# Side-chain preferences of a minibinder against a cellobiose porter IIA component

The starting design was a helical minibinder of 84 residues that laid its first and third helices against its target, the PTS family cellobiose porter component IIA from the Terrabacteria group.

Target sequence: MEGIESVAFQIIASVGSARSYYIEAIQAAKQGQIKRAKEMVAEGEKEFIQGHHAHAGLIQKEAANESVHLNLILMHAEDQLMSAEGFKIVAEEFIDAYERFEKLESRLS

Starting design: SPDGPANRYIRDYLREFLDIGAILAGRLDPEDGRRLRELIREGRRLAREAADDPDYYSILRRAMARIAQFVPEAYERAERRRRQ

The predicted pose of the binder on its target:
């Protein structure tokens, strides 16, 4: 029970960091930096896993102790986790698209 | 571009993260709460100064990490004092 807000805050930081990597990866891909974009997605995945692991720990606590209560900070952590998952998919799709554009451009030179 | 929707989104997210941190600072021992508010103030300053920096995202991620890492230790200290 104690420290739930601390764990939620860490989830917010970790998955927010992951999402920032995914957004930055799209920007790198737009500039033709496909290798860097893929590396940024990989860094984002490392951060996401930390947040997801901390979240799983809260779920285990709730299952073992019915006294865990929702609060706005915890609900915000849930929203940010879902958002980060979505941005990963979008980043991967844009990286694939920009990689195809780069290959087409190289054929025209 | 610092004015693009992606950068605005990241700035808004950092601002919200720092605001939540300020709420948590009120739940810590007075010394830890003061220290956390100092880290938050520095994070806000770095966000403003880094707006045009090509390393903007990395700078903001580091600011968030430093603040997030402080909180568990501060909560443990507060927990130990309550158990006395």
């Amino acid at each position: 029970m104690e420290g739930i807000e601390s764990v939620a805050f860490q989830i917010i930081a970790s998955v927010g960091s992951a999402r920032s990597y995914y957004i930055e990866a799209i920007q790198a891909a737009k500039q033709g930096q496909i290798k860097r974009a893929k590396e940024m997605v990989a860094e984002g995945e490392k951060e996401f896993i930390q947040g997801h692991h901390a979240h799983a720990g809260l779920i285990q606590k709730e299952a073992a102790n019915e006294s865990v209560h929702l609060n706005l900070i915890l609900m915000h952590a849930e929203d940010q986790l879902m958002s980060a998952e979505g941005f990963k998919i979008v980043a991967e799709e844009f990286i694939d698209a920009y990689e195809r554009f780069e290959k087409l451009e190289s054929r025209l030179s | 571009s610092p004015d693009g929707p992606a950068n605005r989104y990241i700035r808004d997210y950092l601002r919200e993260f720092l605001d939540i941190g300020a709420i948590l600072a009120g739940r810590l021992d007075p010394e830890d709460g003061r220290r956390l508010r100092e880290l938050i103030r520095e994070g806000r300053r770095l966000a403003r100064e880094a707006a045009d920096d090509p390393d903007y995202y990395s700078i903001l991620r580091r600011a968030m990490a430093r603040i997030a890492q402080f909180v568990p230790e501060a909560y443990e200290r507060a927990e130990r004092r309550r158990r006395q």

Binder residues F17, I20, L24, I67 and V71 gathered around the target's F9. Further along the same target helix, the binder's Y9 and Y13 met R19, while its R61 formed a salt bridge with E24. All structures and binding changes described here came from computational modelling, and none was measured.

## 1. L28A

In the starting design, L28 sat in a binder loop and made no lasting contact with the target. Shortening it to alanine was predicted to strengthen binding, and the swap was kept. A28 only grazed target M1, but binder L24 now reached M1 too, and binder R27 formed a backbone hydrogen bond with it. The benefit may have come through these neighbours.

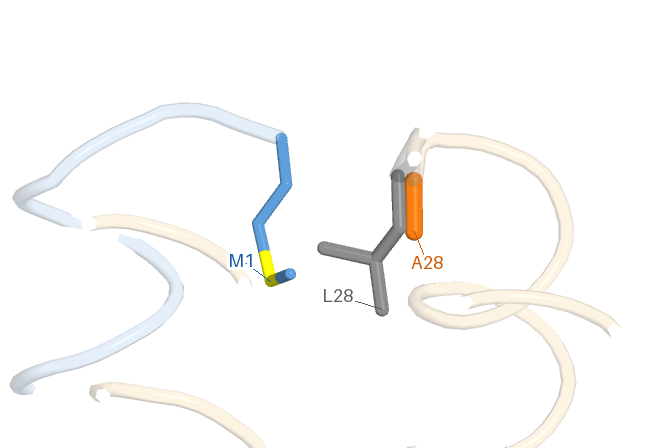
L28A beside target M1, with the old side chain in gray, the new one in orange and the target in blue. Dashes in these pictures mark polar contacts in a single prediction; the description keeps to bonds found in a majority of the models.

## 2. G21Q + A74L

The binder's G21, in helix 1, lightly touched target F9, and its A74, in helix 3, brushed target M1. Enlarging both was predicted to be very harmful, and the pair was dropped. The variant could not be placed reliably on the target. Crowding near F9 was a plausible cause, although the effects of the two swaps could not be separated.

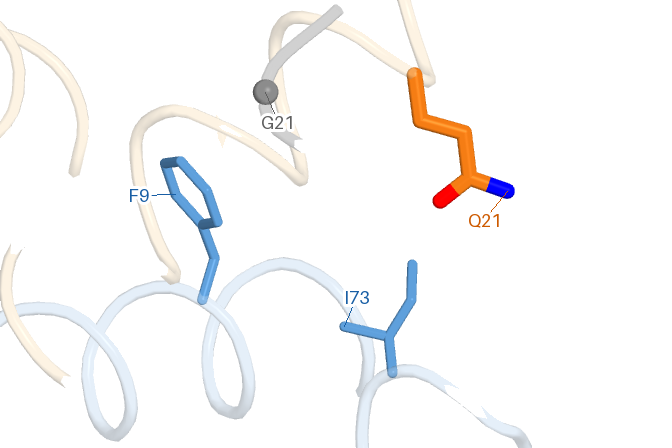
G21Q near target F9 and I73, with the variant laid onto the earlier design's pose.

## 3. R61L

From helix 3, binder R61 lay against target S17, S20 and Y21, hydrogen-bonded to S20 and paired with E24. With leucine there, predicted binding weakened sharply, so arginine stayed. No dependable bound arrangement emerged, probably because leucine could supply neither the hydrogen bond nor the charge that suited this polar patch.

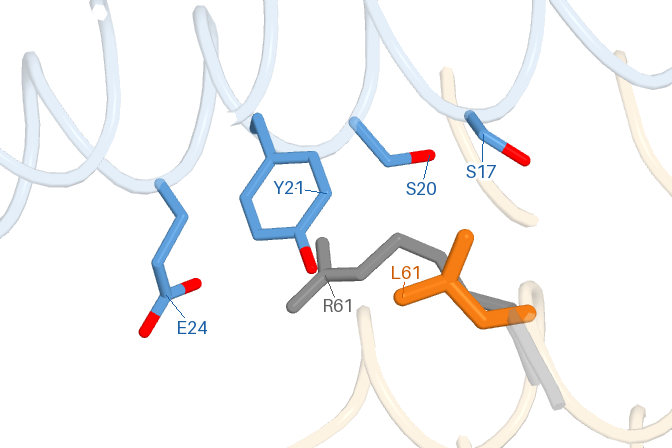
R61L with target S17, S20, Y21 and E24.

## 4. E16K + Y75R

Binder E16, in helix 1, just reached target H76, while Y75, in helix 3, rested on target E2, G3 and S6. The two swaps were predicted to weaken binding greatly and were not retained. K16 found no stable partner, and R75 held only G3. Either the added positive charge or the way these long side chains fitted could have been responsible.

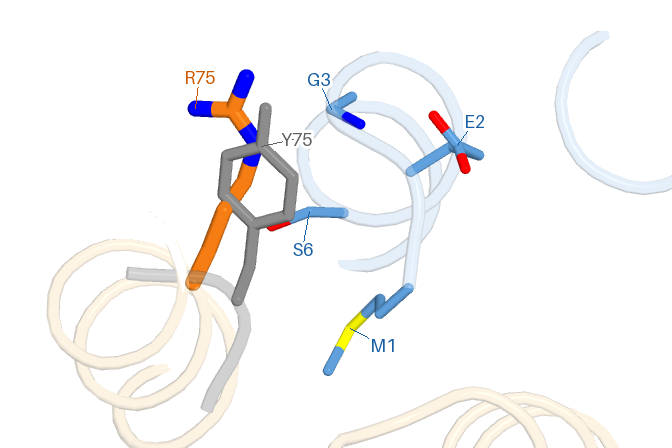
Y75R with target M1, E2, G3 and S6.

## 5. R15L + Y75A

The binder's R15, in helix 1, had no persistent target contact, whereas its Y75 covered target E2, G3 and S6. This combination was predicted to be helpful and became the best design so far. L15 remained out of contact, and A75 met target M1. Elsewhere, binder F17 gained contact with target I12, and binder M64 with target A13. The helices may have settled more snugly, but neither swap could be credited alone.

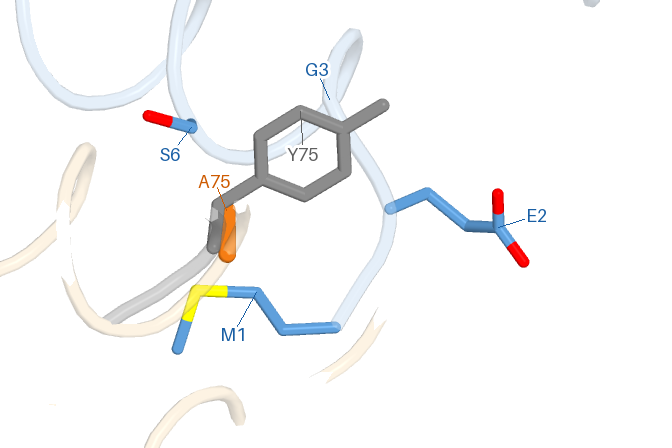
Y75A with target M1, E2, G3 and S6.

## 6. A68R

A68, in the binder's third helix, made only glancing contact with target F9, Q10 and A13. Arginine was predicted to be highly harmful, and alanine was retained. R68 lay against Q10 and A13, formed a salt bridge with target E47 and hydrogen-bonded to target Q50. However, binder M64 lost A13 and binder Y57 lost target Q27, suggesting that the extra bulk disturbed the seating of the helix.

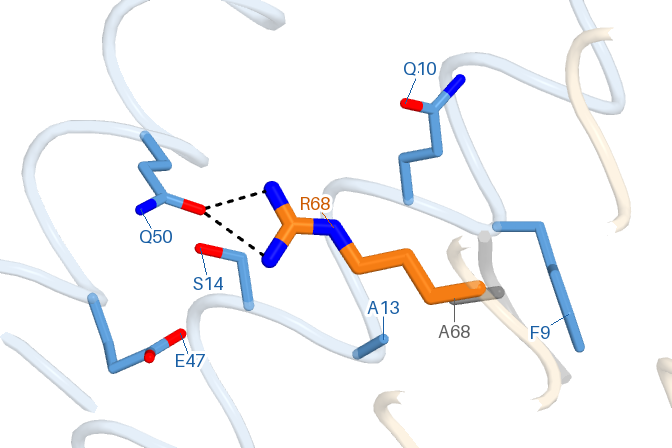
A68R among target F9, Q10, A13, E47 and Q50.

## 7. A28K

The binder's loop residue A28 was only just within reach of target M1. Lysine brought a large predicted weakening of binding and was rejected. It formed a salt bridge with target E2, but binder R27 lost its backbone hydrogen bond to M1 and its close fit against target M1 and E5. The new charge pair apparently failed to repay that disruption.

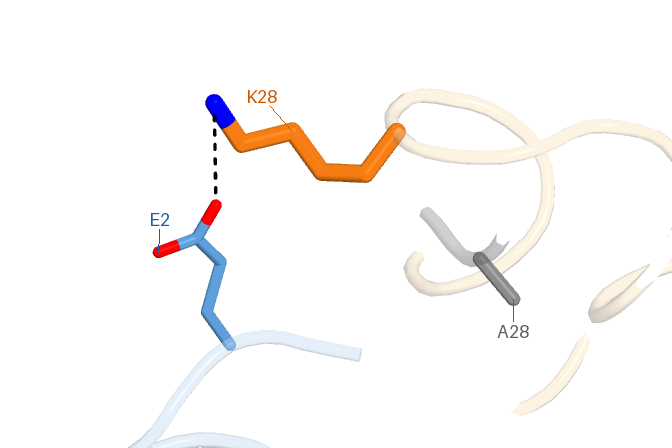
A28K near target E2, with the old binder laid onto the new pose.

## 8. Y57L + P72V

In helix 3, binder Y57 contacted target I23, E24 and Q27, with a hydrogen bond to Q27, and binder P72 leaned on target Q10. Swapping both was predicted to be harmless but offered no gain, so the best design so far stood. L57 still touched E24, and V72 still touched Q10. Modest nonpolar contact seemed sufficient at both sites.

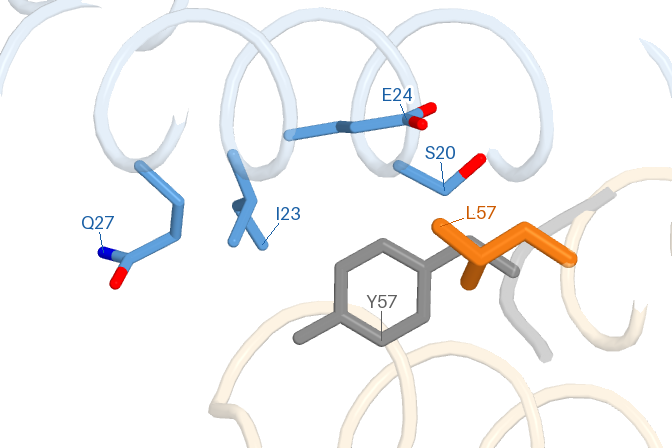
Y57L with target S20, I23, E24 and Q27.

## 9. M64D

Binder M64 extended from helix 3 over the small target residues A13, G16 and S17. Aspartate was predicted to weaken binding severely and was discarded. The modelling gave no trustworthy placement for this variant. A short, charged side chain would probably have covered the surface poorly and been costly to remove from water.

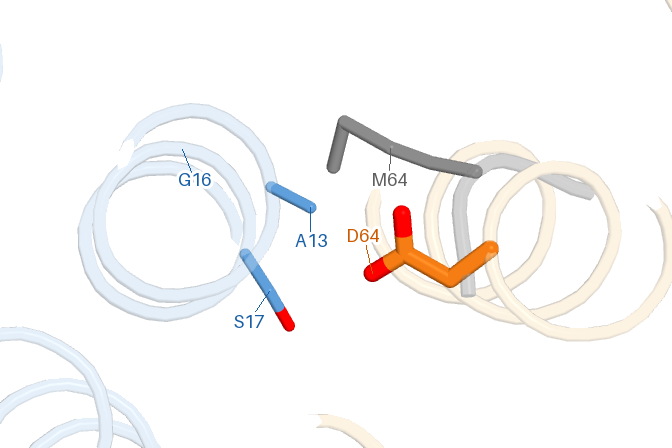
M64D near target A13, G16 and S17, with the variant laid onto the earlier design's pose.

## 10. Y13Q

In helix 1, binder Y13 touched target I12, G16, R19 and Q80 and hydrogen-bonded to the backbone of I12. The swap to glutamine was predicted to strengthen binding and was carried forward. Q13 lay against R19 and hydrogen-bonded to it, while binder Y9 gave up its own bond to that residue. Binder Y9, I20 and L24 gained contacts with target F87, H76 and I73, respectively, so the slimmer polar side chain may have improved the fit along the helix.

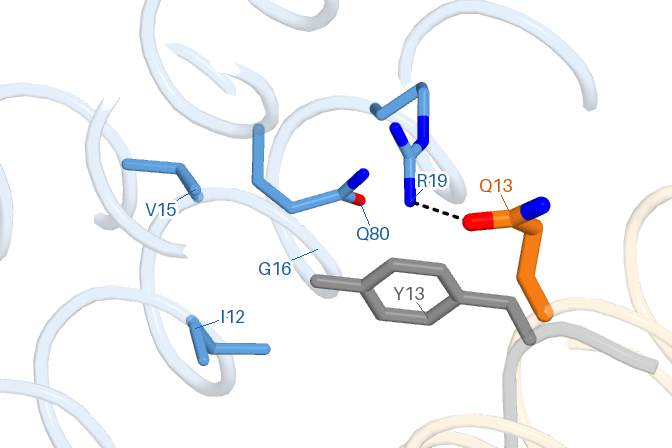
Y13Q with target I12, V15, G16, R19 and Q80.

## 11. Y57N

In the new best design so far, binder Y57 rested against target E24 and Q27. Asparagine was predicted to be harmful and was not adopted. It merely skimmed target S20, E24 and Q27, and was probably too small and polar to replace the contact made by the ring.

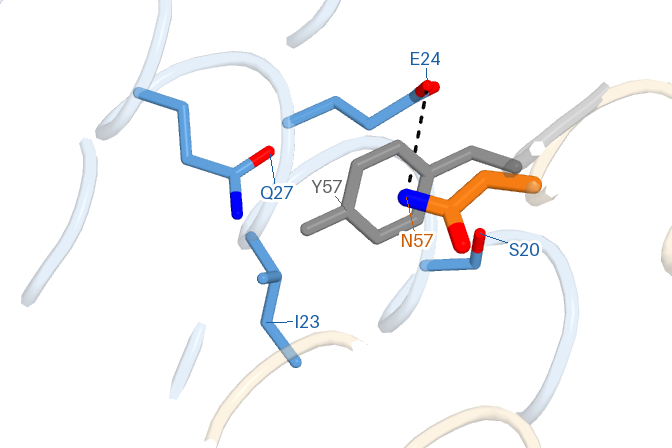
Y57N with target S20, I23, E24 and Q27.

## 12. R61F

This variant put an aromatic ring where binder R61 had contacted target S17 and Y21 and bonded to S20 and E24. The predicted harm was large, and arginine remained. F61 kept only S17, and binder M64 lost contact with target G16 and S17. As with leucine, hydrophobic bulk seemed a poor substitute for the polar bonds.

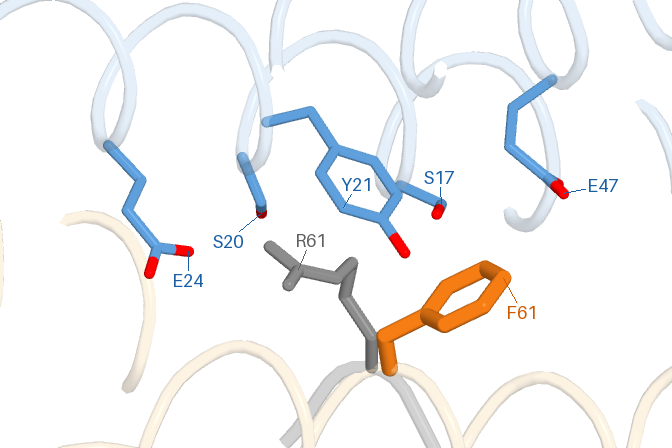
R61F with target S17, S20, Y21, E24 and E47.

## 13. Y57P

Proline next replaced binder Y57, whose ring lay on target E24 and Q27. Predicted binding was essentially unchanged, and tyrosine was left in place. P57 maintained contact with E24, although binder I10 lost target S20. Proline often disrupts helices, but its compact nonpolar ring was apparently accommodated here.

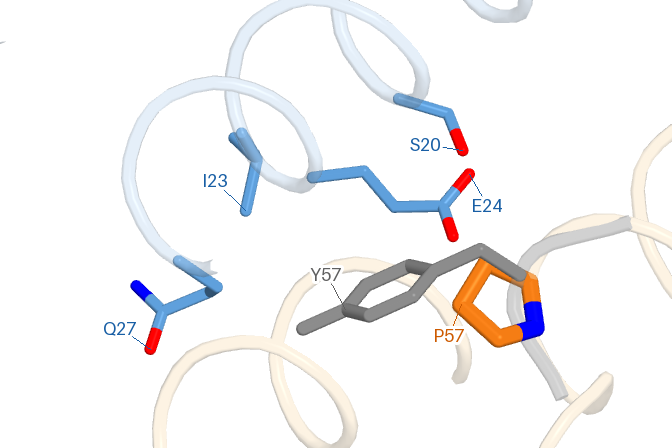
Y57P with target S20, I23, E24 and Q27.

## 14. P72I

Binder P72 sat against target Q10. Isoleucine was predicted to be neutral and was not taken forward. It touched target S6 as well as Q10, but the backbone of binder A68 lost a hydrogen bond to Q10, and binder A75 and R82 lost contacts with target M1. The gain and losses may have cancelled.

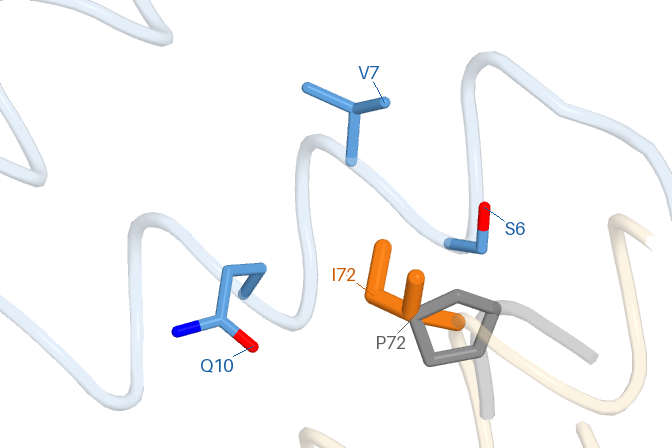
P72I with target S6, V7 and Q10.

## 15. R61Y

Tyrosine took the place of binder R61, the bonding partner of target S20 and E24. The swap was predicted to weaken binding markedly and was set aside. Y61 touched target S17 and hydrogen-bonded to target E47, but both original bonds were gone. A neutral hydroxyl directed elsewhere apparently could not stand in for arginine's charged group.

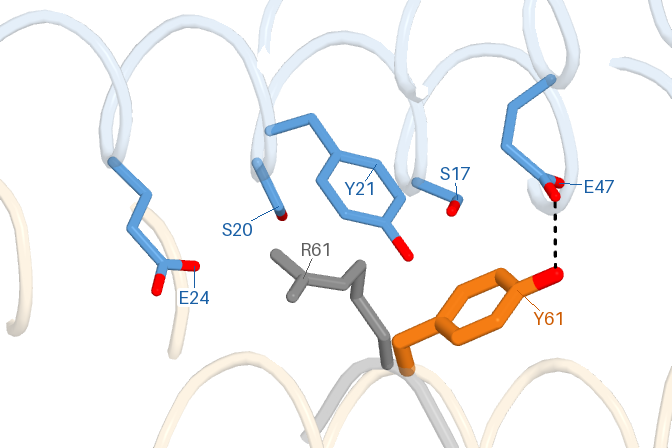
R61Y with target S17, S20, Y21, E24 and E47.

## 16. P72A

Here binder P72, in contact with target Q10, was reduced to alanine. The change was predicted to be harmless, without displacing the best design so far. A72 made only faint contact with target S6 and Q10, and binder A68 again lost its backbone hydrogen bond. Together with the valine and isoleucine variants, this suggested that little depended on the side chain at position 72.

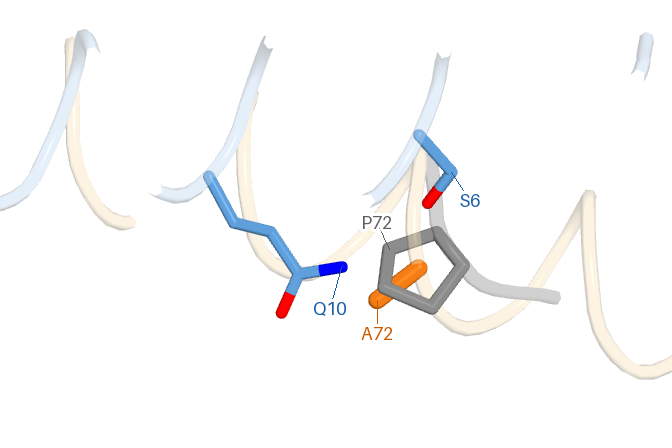
P72A with target S6 and Q10.

## 17. G21V

Binder G21 lay at the edge of contact with target F9. Adding a valine side chain was predicted to weaken binding, so glycine was kept. V21 pressed against F9, but binder R27 lost its contact and backbone hydrogen bond with target M1. There seemed to be little spare room here, consistent with the earlier variant containing G21Q.

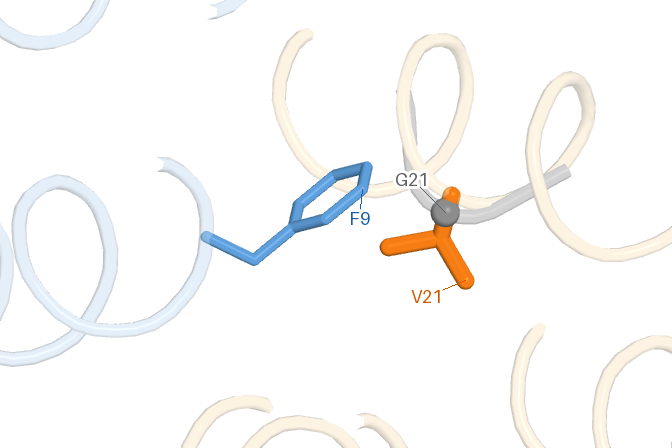
G21V beside target F9.

## 18. Y57R

This swap introduced a positive charge where binder Y57 met target E24 and Q27. It was predicted to be harmful, and tyrosine stayed. R57 formed a salt bridge with E24 but also approached the target's R36, and repulsion between the arginines may have outweighed the new attraction.

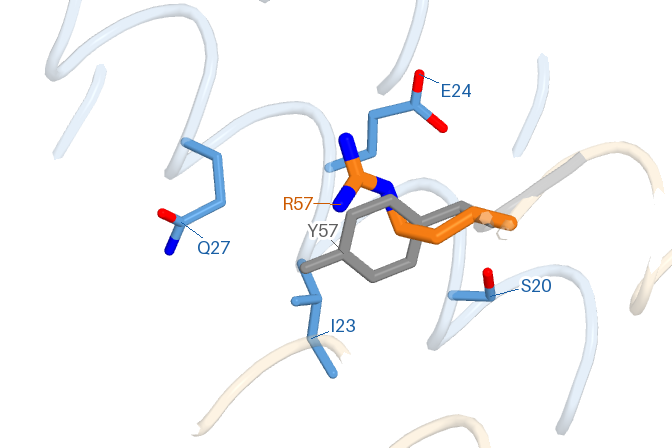
Y57R with target S20, I23, E24 and Q27.

## 19. A28L

Binder A28, in slight contact with target M1, was returned to leucine. Binding was predicted to stay about the same, and alanine was retained. L28 now rested on M1, while binder I20 lost target H76. The contacts did not clearly explain why alanine had been preferred earlier, and that preference may have depended on the rest of the sequence.

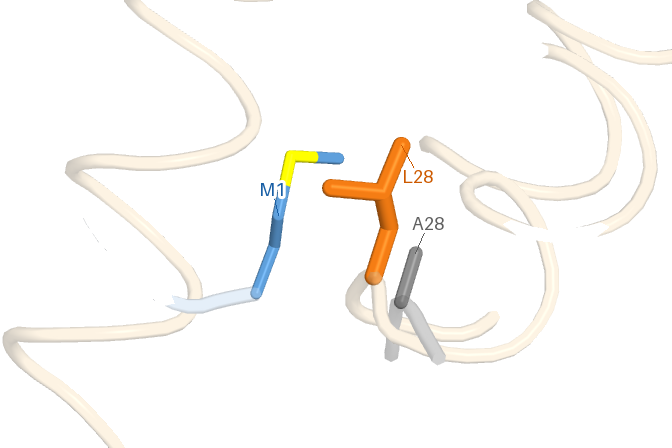
A28L beside target M1.

## The best design and what the target favors

The best design overall was variant 10, which carried R15L + Y13Q + L28A + Y75A. It was predicted to bind much more strongly than the starting design, and its interface was modelled with confidence.

Final design: SPDGPANRYIRDQLLEFLDIGAILAGRADPEDGRRLRELIREGRRLAREAADDPDYYSILRRAMARIAQFVPEAAERAERRRRQ

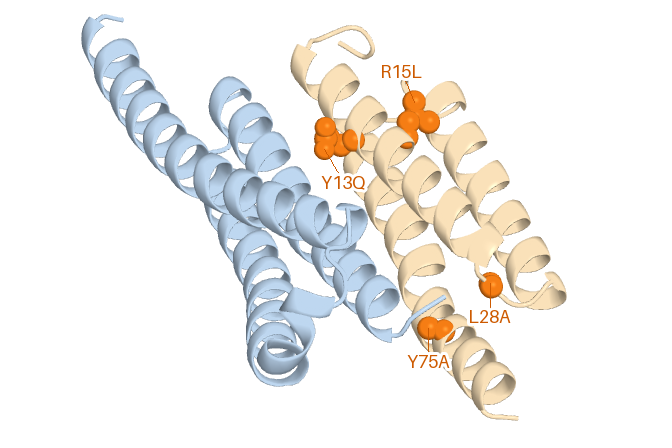
The final complex, with the target in pale blue, the binder in pale orange and side chains that differ from the start as orange spheres.

The predictions favored a binder that enclosed target F9 with nonpolar side chains, here F17, I20, L24, I67 and V71, although these positions were never varied. The clearest requirement was arginine at binder position 61, bonded to target S20 and E24, where leucine, phenylalanine and tyrosine were all predicted to be very harmful. Nearby, methionine at binder position 64 suited target A13, G16 and S17 far better than aspartate did, and glutamine was preferred to tyrosine at binder position 13, facing target R19.

Other binder positions allowed more freedom. Position 57 accepted tyrosine, proline or, in a paired swap, leucine, but disfavored asparagine and arginine. Position 72 tolerated each nonpolar residue tried. Near the target's N-terminus, the predictions favored alanine at position 28, or leucine in the final background, over lysine. Alanine at position 75 was supported only together with R15L.

The predictions argued against enlarging binder G21 or A68, and against adding charges simply to make salt bridges. Each new bridge from binder positions 28, 57 and 68 came with weaker predicted binding, alongside lost contacts or a nearby like charge.